The target is a DUF3783 domain-containing protein from Propionispira.

Target sequence: MKKQEEVILLYHFLDQTKLQQIKDICKQLKIQTKDIGDEMLGQKVGHLVGRKGFAAIKTEIGEFVFPHEVIVFSNSDRKRLDQVLTAFKEAKIEPIKFKAIVTPFNMFWSLQRLCETMQKEHGAMLKQEPELE

Starting minibinder: SEEIIRKAEELLAKIKNPRARELMREIIRKFKRGELTPEELERLAMKIYLLMKDEDQKEELLRVVNEIDNYIRSQ

This is the structural model for those sequences.
Amino acid sequence: MKKQEEVILLYHFLDQTKLQQIKDICKQLKIQTKDIGDEMLGQKVGHLVGRKGFAAIKTEIGEFVFPHEVIVFSNSDRKRLDQVLTAFKEAKIEPIKFKAIVTPFNMFWSLQRLCETMQKEHGAMLKQEPELE
Amino acid sequence: SEEIIRKAEELLAKIKNPRARELMREIIRKFKRGELTPEELERLAMKIYLLMKDEDQKEELLRVVNEIDNYIRSQ
Repeated sequence: MKKQEEVILLYHFLDQTKLQQIKDICKQLKIQTKDIGDEMLGQKVGHLVGRKGFAAIKTEIGEFVFPHEVIVFSNSDRKRLDQVLTAFKEAKIEPIKFKAIVTPFNMFWSLQRLCETMQKEHGAMLKQEPELE
Repeated sequence: SEEIIRKAEELLAKIKNPRARELMREIIRKFKRGELTPEELERLAMKIYLLMKDEDQKEELLRVVNEIDNYIRSQ
């Protein structure tokens, strides 16, 4: 039985030096990377990571913009995730704020919905930090 | 949409898990009535997927769901 291959989605990396460093590290770790453009934000995460049966869906091109770096991990166990993140840290790559792991739940979501959910969770965390009010 | 319904019913006939069959019937029924939204399809499909053990059936489910999804969004 073949295991599903590790895949990392990379969205909105405008710093080309940083992006290339990430790609080089992933190549050394034998992890496939996929660059995702804005036109693919409406596609299901499962489709973007190549899960069998997740074909492209018809999408409406909207005005959604997510102007932040996003990294999405598929089929990487805890050890592999730690290897990747440690390698990024050792290479002094600036931390990537929005990170997600593909699950049986979110693989049915569009990438746009995943981004919106991460943004909401980030905002909720910020509201919890200041207790001076 | 008759071809999509035939594919969905063919899949239903293969599903052995009683709860998954019930959920698939709900998808088919709502699709025929024009009552199925993409959001509801997503929720129901995710539940069926989690109940399935056969990888080939999971792949068939996703193909049927994708065809339904594209049909709904084109309306």

All structures and outcomes here are computed predictions, untested by experiment.

What does N70→A/R73→D do to the starting design? In binder helix 4, N70 hydrogen-bonds to the backbone of target A56 and K58, and both N70 and R73 lie against target I57.

Predicted affinity is much lower, and the binder cannot be placed reliably. Lost hydrogen bonds and the shorter, oppositely charged aspartate may both contribute. The start remains the working design.

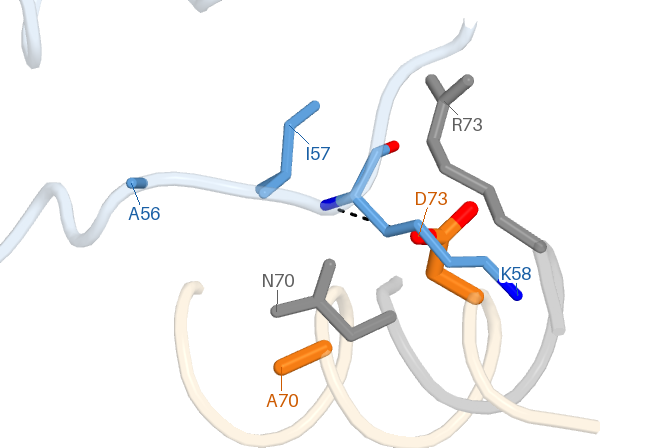
N70→A/R73→D, with old side chains gray, new ones orange, and target A56, I57 and K58 blue. In every panel, a dashed line is a polar contact in that particular model; some don't hold up in repeat predictions, and the text doesn't count them.

How does E42→W/M46→W fare in helix 3? E42 forms a salt bridge with target R113 and touches target F108, while M46 rests on target F105 and F108.

The variant is a poorer predicted binder, with an uncertain placement. Tryptophan cannot keep the salt bridge and may be too bulky beside the phenylalanines.

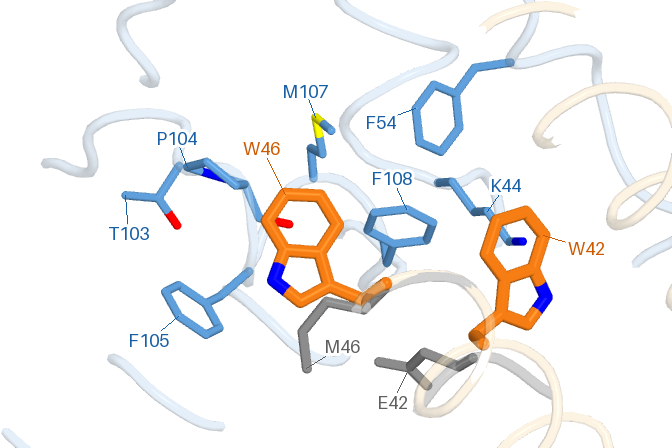
E42→W/M46→W laid onto the earlier pose, near target F105 and F108.

What follows from M46→I/K47→R? M46 meets target F105 and F108, while its neighbor K47 has no consistent target contact.

Predicted affinity is much higher, and this becomes the working design. I46 touches the same phenylalanines, and R47 has no steady partner. The more rigid isoleucine may fit the rings better, but the trial does not separate the mutations.

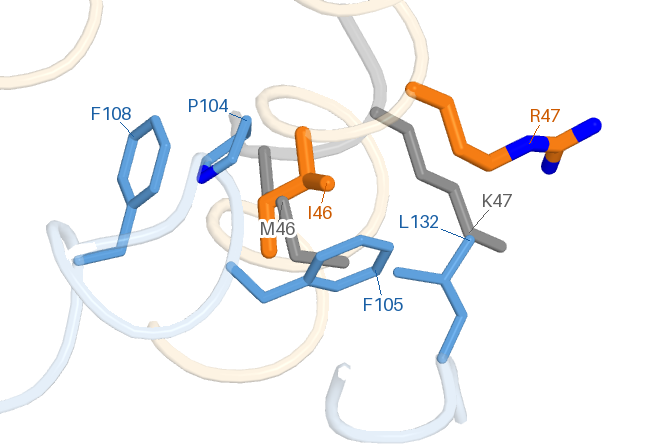
M46→I/K47→R beside target P104, F105, F108 and L132.

What happens in helix 4 with N66→W/R73→W? N66 grazes the target loop at G53, F54 and A55, and R73 leans on target I57.

The predicted effect is strongly negative, and no dependable complex emerges. Large rings may not fit between helix and loop.

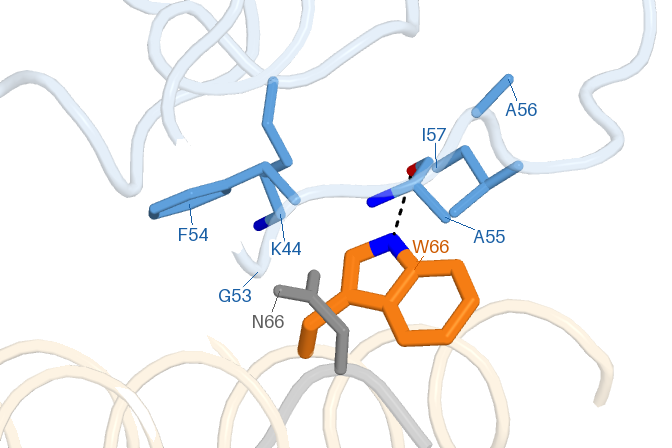
N66→W near target G53, F54, A55 and I57.

How does Y49→D/L62→I compare? Y49 in helix 3 hydrogen-bonds to target R51 and contacts target P104 and M107. L62 in helix 4 sits against target G53, F54 and F108.

The pair is predicted to weaken binding greatly. I62 keeps the leucine's partners, whereas D49 touches only target F108, which suggests that losing the tyrosine is the larger cost.

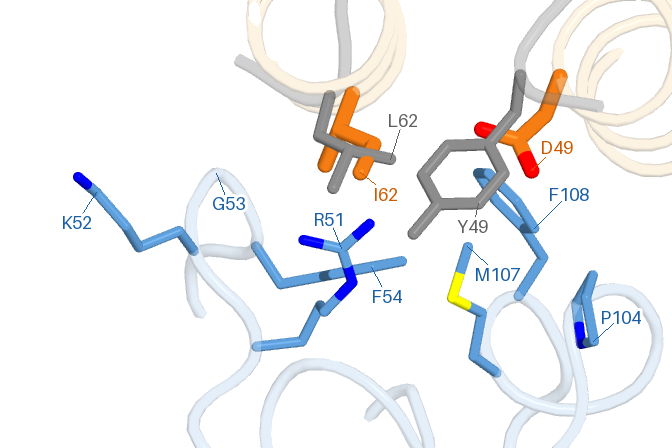
Y49→D/L62→I among target R51, F54, P104, M107 and F108.

And Y49→V/R63→L? Y49 engages target R51, P104 and M107, while R63 in helix 4 touches target G53.

This is a far poorer predicted binder, with no settled position. Valine is hydrophobic but lacks tyrosine's reach and hydroxyl, a plausible cause, though replacing R63 may also matter.

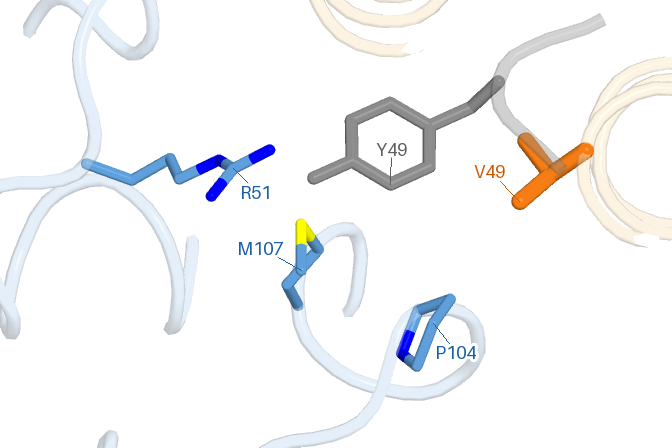
Y49→V beside target R51, P104 and M107.

What is the effect of N66→Q/N70→F? N66 skims target G53 through A55, and N70 hydrogen-bonds to the target's A56 backbone and touches its I57.

Predicted affinity is far lower, and the arrangement is uncertain. Phenylalanine cannot supply that hydrogen bond, and even glutamine's extra length may be awkward so near the loop.

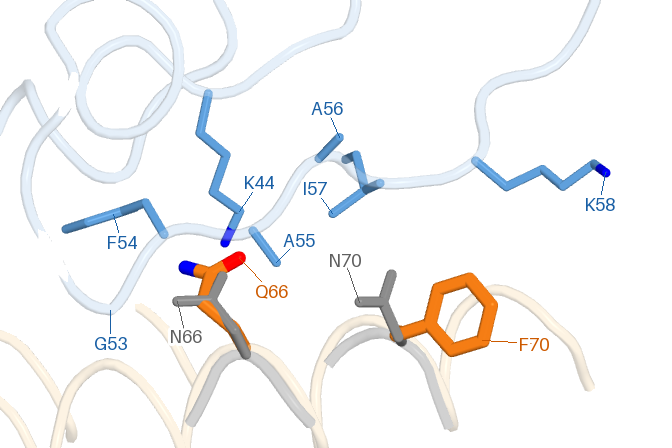
N66→Q/N70→F along target G53 through K58.

Where does L62→D/N66→G lead? L62 covers target G53, F54 and F108, while N66 only brushes the same loop.

The predicted effect is strongly negative, with no reliable placement. Aspartate probably brings charge onto a nonpolar patch, and glycine may destabilize helix 4.

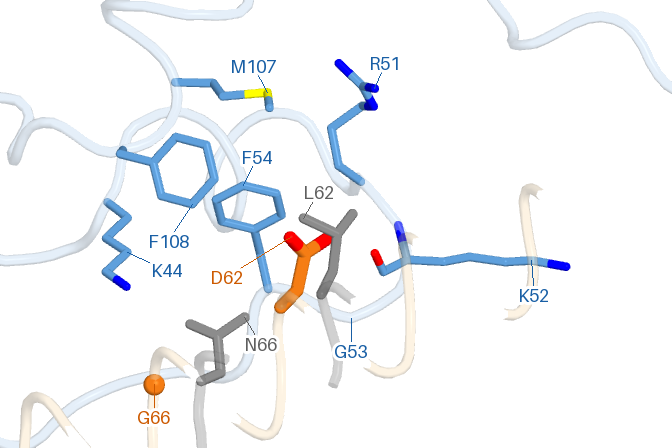
L62→D/N66→G near target G53, F54 and F108.

What about L41→R/I46→V in helix 3? L41 has no regular target contact, and I46 lies against target F105 and F108.

These mutations are predicted to weaken binding substantially. V46 keeps both phenylalanines, and R41 finds no steady partner. Binder E42 loses target F108, while binder L62 gains target M107. These shifts explain little, though valine may fill the space less well, or arginine may disturb the binder's fold.

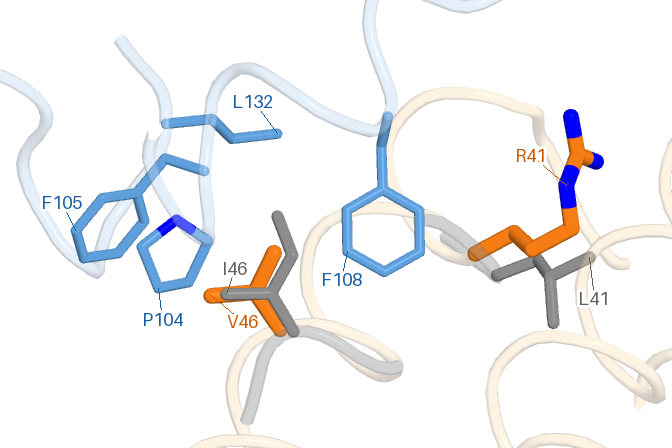
L41→R/I46→V with target P104, F105, F108 and L132.

How does the design respond to Y49→S/D56→A? Y49 reaches target R51, P104 and M107, whereas D56, in a binder loop, makes no lasting target contact.

Predicted affinity is much lower, and the pose is unreliable. Serine retains a hydroxyl but is probably too short to replace tyrosine. An effect of the loop mutation cannot be excluded.

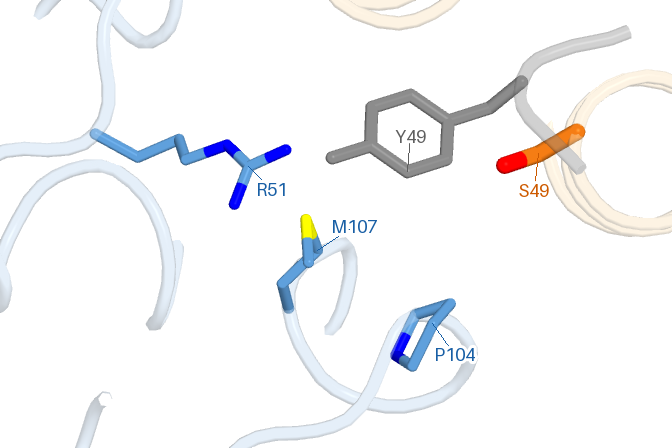
Y49→S beside target R51, P104 and M107.

What comes of K58→V/V65→N? Both residues are in binder helix 4, and neither consistently touches the target.

The variant is a better predicted binder and becomes the working design. V58 brushes target R51, and N65 grazes target K44 and F108. Binder L62 gains target R51, while target F108 trades binder E42 and A45 for Y49. A subtle reseating may explain the gain, though neither mutation can be credited alone.

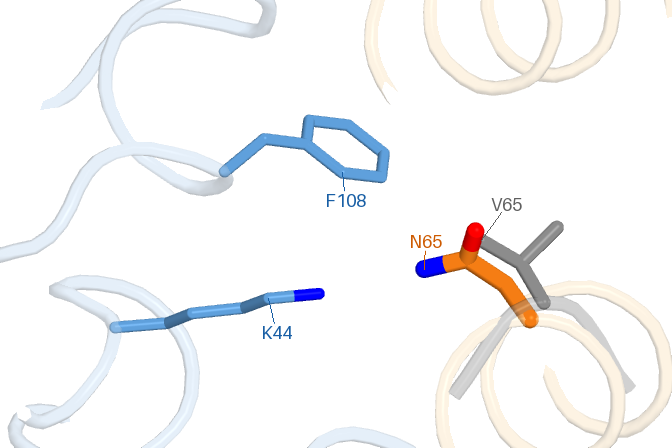
V65→N near target K44 and F108.

What does N17→D/P38→L do? N17 lies in a binder loop and P38 in helix 3, both without steady target contacts.

The predicted effect is positive, so both mutations join the working design. Neither new residue engages the target, so contacts do not explain the result. An effect on the binder's own fold is possible.

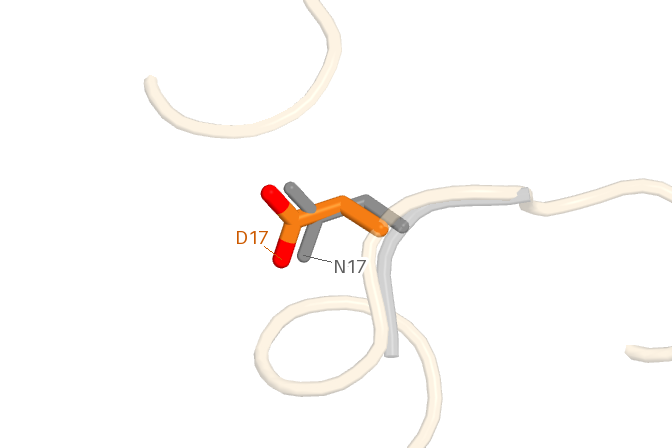
N17→D, with no target residue close enough to draw.

How does L62→Y/N66→L turn out? L62 now contacts target R51, G53, F54 and F108, and N66 hydrogen-bonds to the backbone of target A55.

Predicted affinity is far lower, and no trustworthy complex forms. Tyrosine may crowd its site, and leucine cannot reproduce asparagine's hydrogen bond.

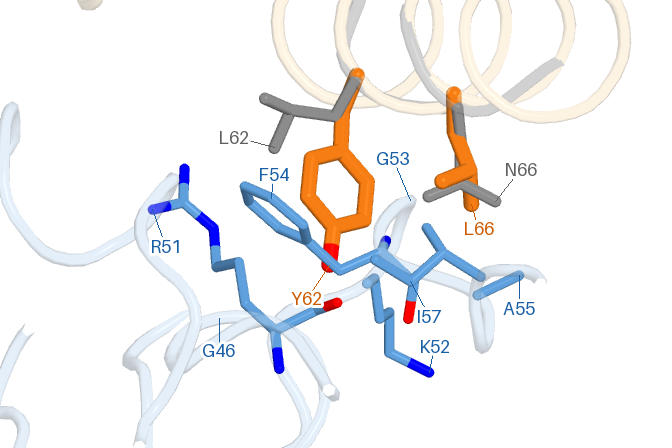
L62→Y/N66→L laid onto the earlier pose, near target R51 through A55.

What results from R47→K/R73→Y? R47 lightly touches target L132, and R73 lies along target I57 and K58.

This is a much poorer predicted binder. K47 has no steady partner, while Y73 contacts target K58 and T59 and hydrogen-bonds to the target's E60 backbone. Binder S74 gains a hydrogen bond to target K58, but binder N70 loses its bond to target A56. The new contacts may come at the expense of a better loop fit, though losing R47 could also count.

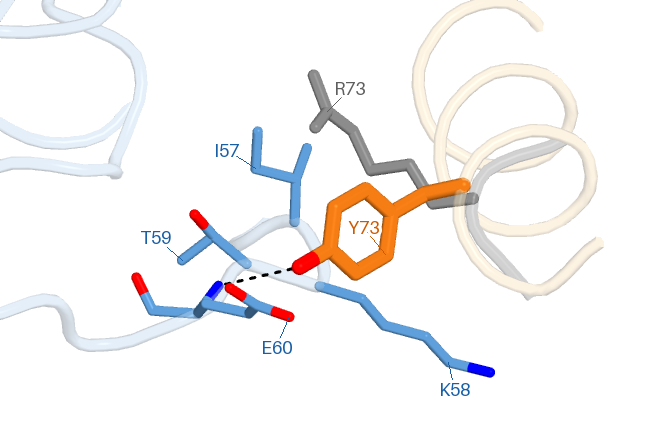
R73→Y beside target I57, K58, T59 and E60.

And N66→W/R73→N? N66 bonds to the target's A55 backbone, and R73 rests on target I57 and K58.

The pair is predicted to weaken binding sharply, leaving the placement in doubt. Tryptophan probably disrupts the backbone bond, and asparagine may lack arginine's reach.

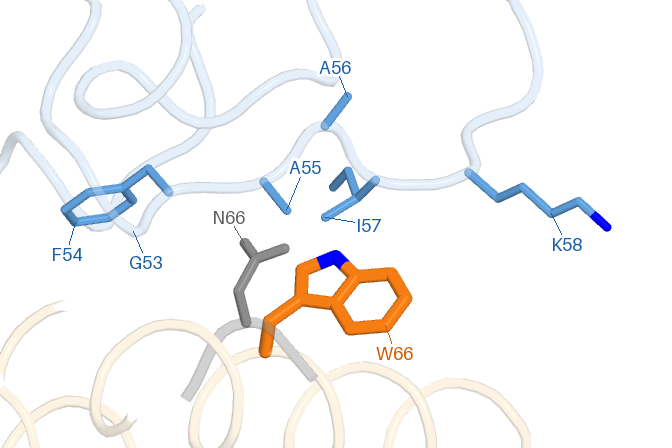
N66→W along target G53 through K58.

How does N65→Q/R73→E fare? N65 just reaches target K44 and F108, while R73 contacts target I57 and K58.

The predicted effect is strongly negative, with no well-defined pose. Glutamate might seem suited to a nearby lysine, but arginine's shape may matter more than charge here. The longer side chain at 65 could share the blame.

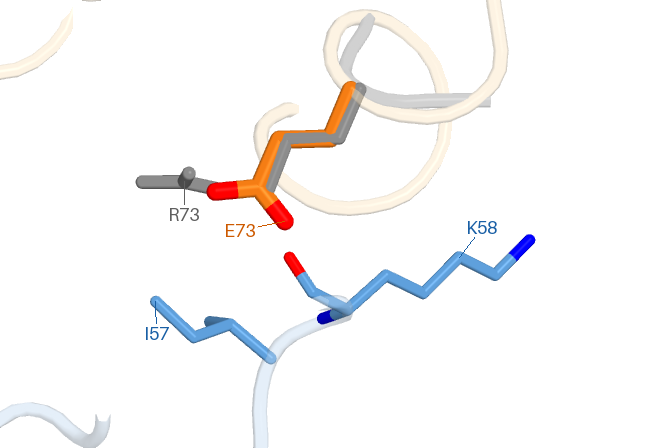
R73→E laid onto the earlier pose, beside target I57 and K58.

What happens with L50→F/D69→T? L50 in helix 3 touches target P104, F105 and L132, and D69 in helix 4 forms a salt bridge with target K44.

Predicted affinity is much lower. F50 keeps target P104 and F105 but not L132, and T69 hydrogen-bonds to target K44 and touches target I57. Binder Y49 stops resting against target R51, and binder N70 loses its bond to target A56. Giving up the charge pair and disturbing nearby contacts probably both contribute.

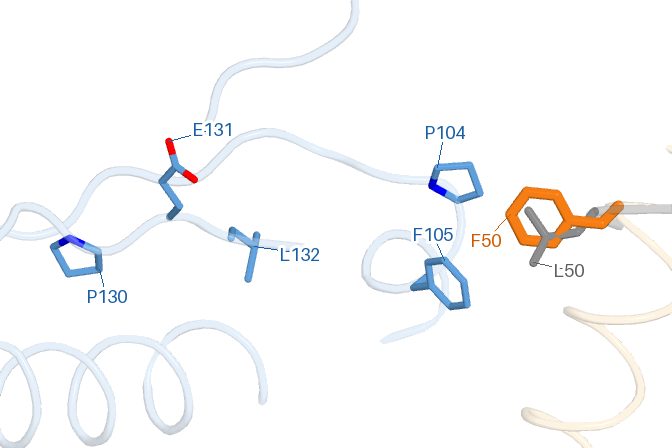
L50→F near target P104, F105 and L132.

The best design overall carries N17→D/P38→L/M46→I/K47→R/K58→V/V65→N. It is a far better predicted binder than the start, with a confidently modelled interface.

Final sequence: SEEIIRKAEELLAKIKDPRARELMREIIRKFKRGELTLEELERLAIRIYLLMKDEDQVEELLRVNNEIDNYIRSQ

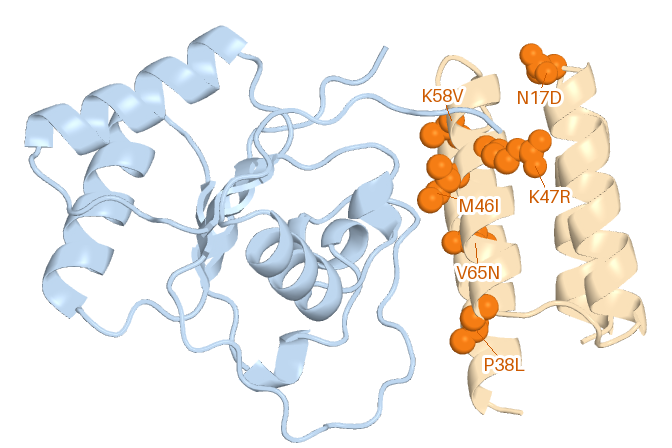
The final complex, with the target pale blue, the binder pale orange and mutated side chains as orange spheres.

The predictions favor a binder that covers target F54, P104, F105, M107 and F108 with medium-sized aliphatic side chains, I46, L50 and L62, together with Y49, which also hydrogen-bonds to target R51. Along the target loop from A55 to K58, they favor short amides, N66 and N70, for backbone hydrogen bonds, and the long R73 alongside. Acidic binder residues E42 and D69 pair with target R113 and K44, respectively.

They disfavor added aromatic bulk at these positions, small replacements for Y49, charge at 62, and exchanges of N66, N70 or R73. Because mutations come in pairs, each preference is an inference. The predicted gains come from keeping the main polar contacts while making a conservative hydrophobic swap and changing residues at or beyond the interface's edge.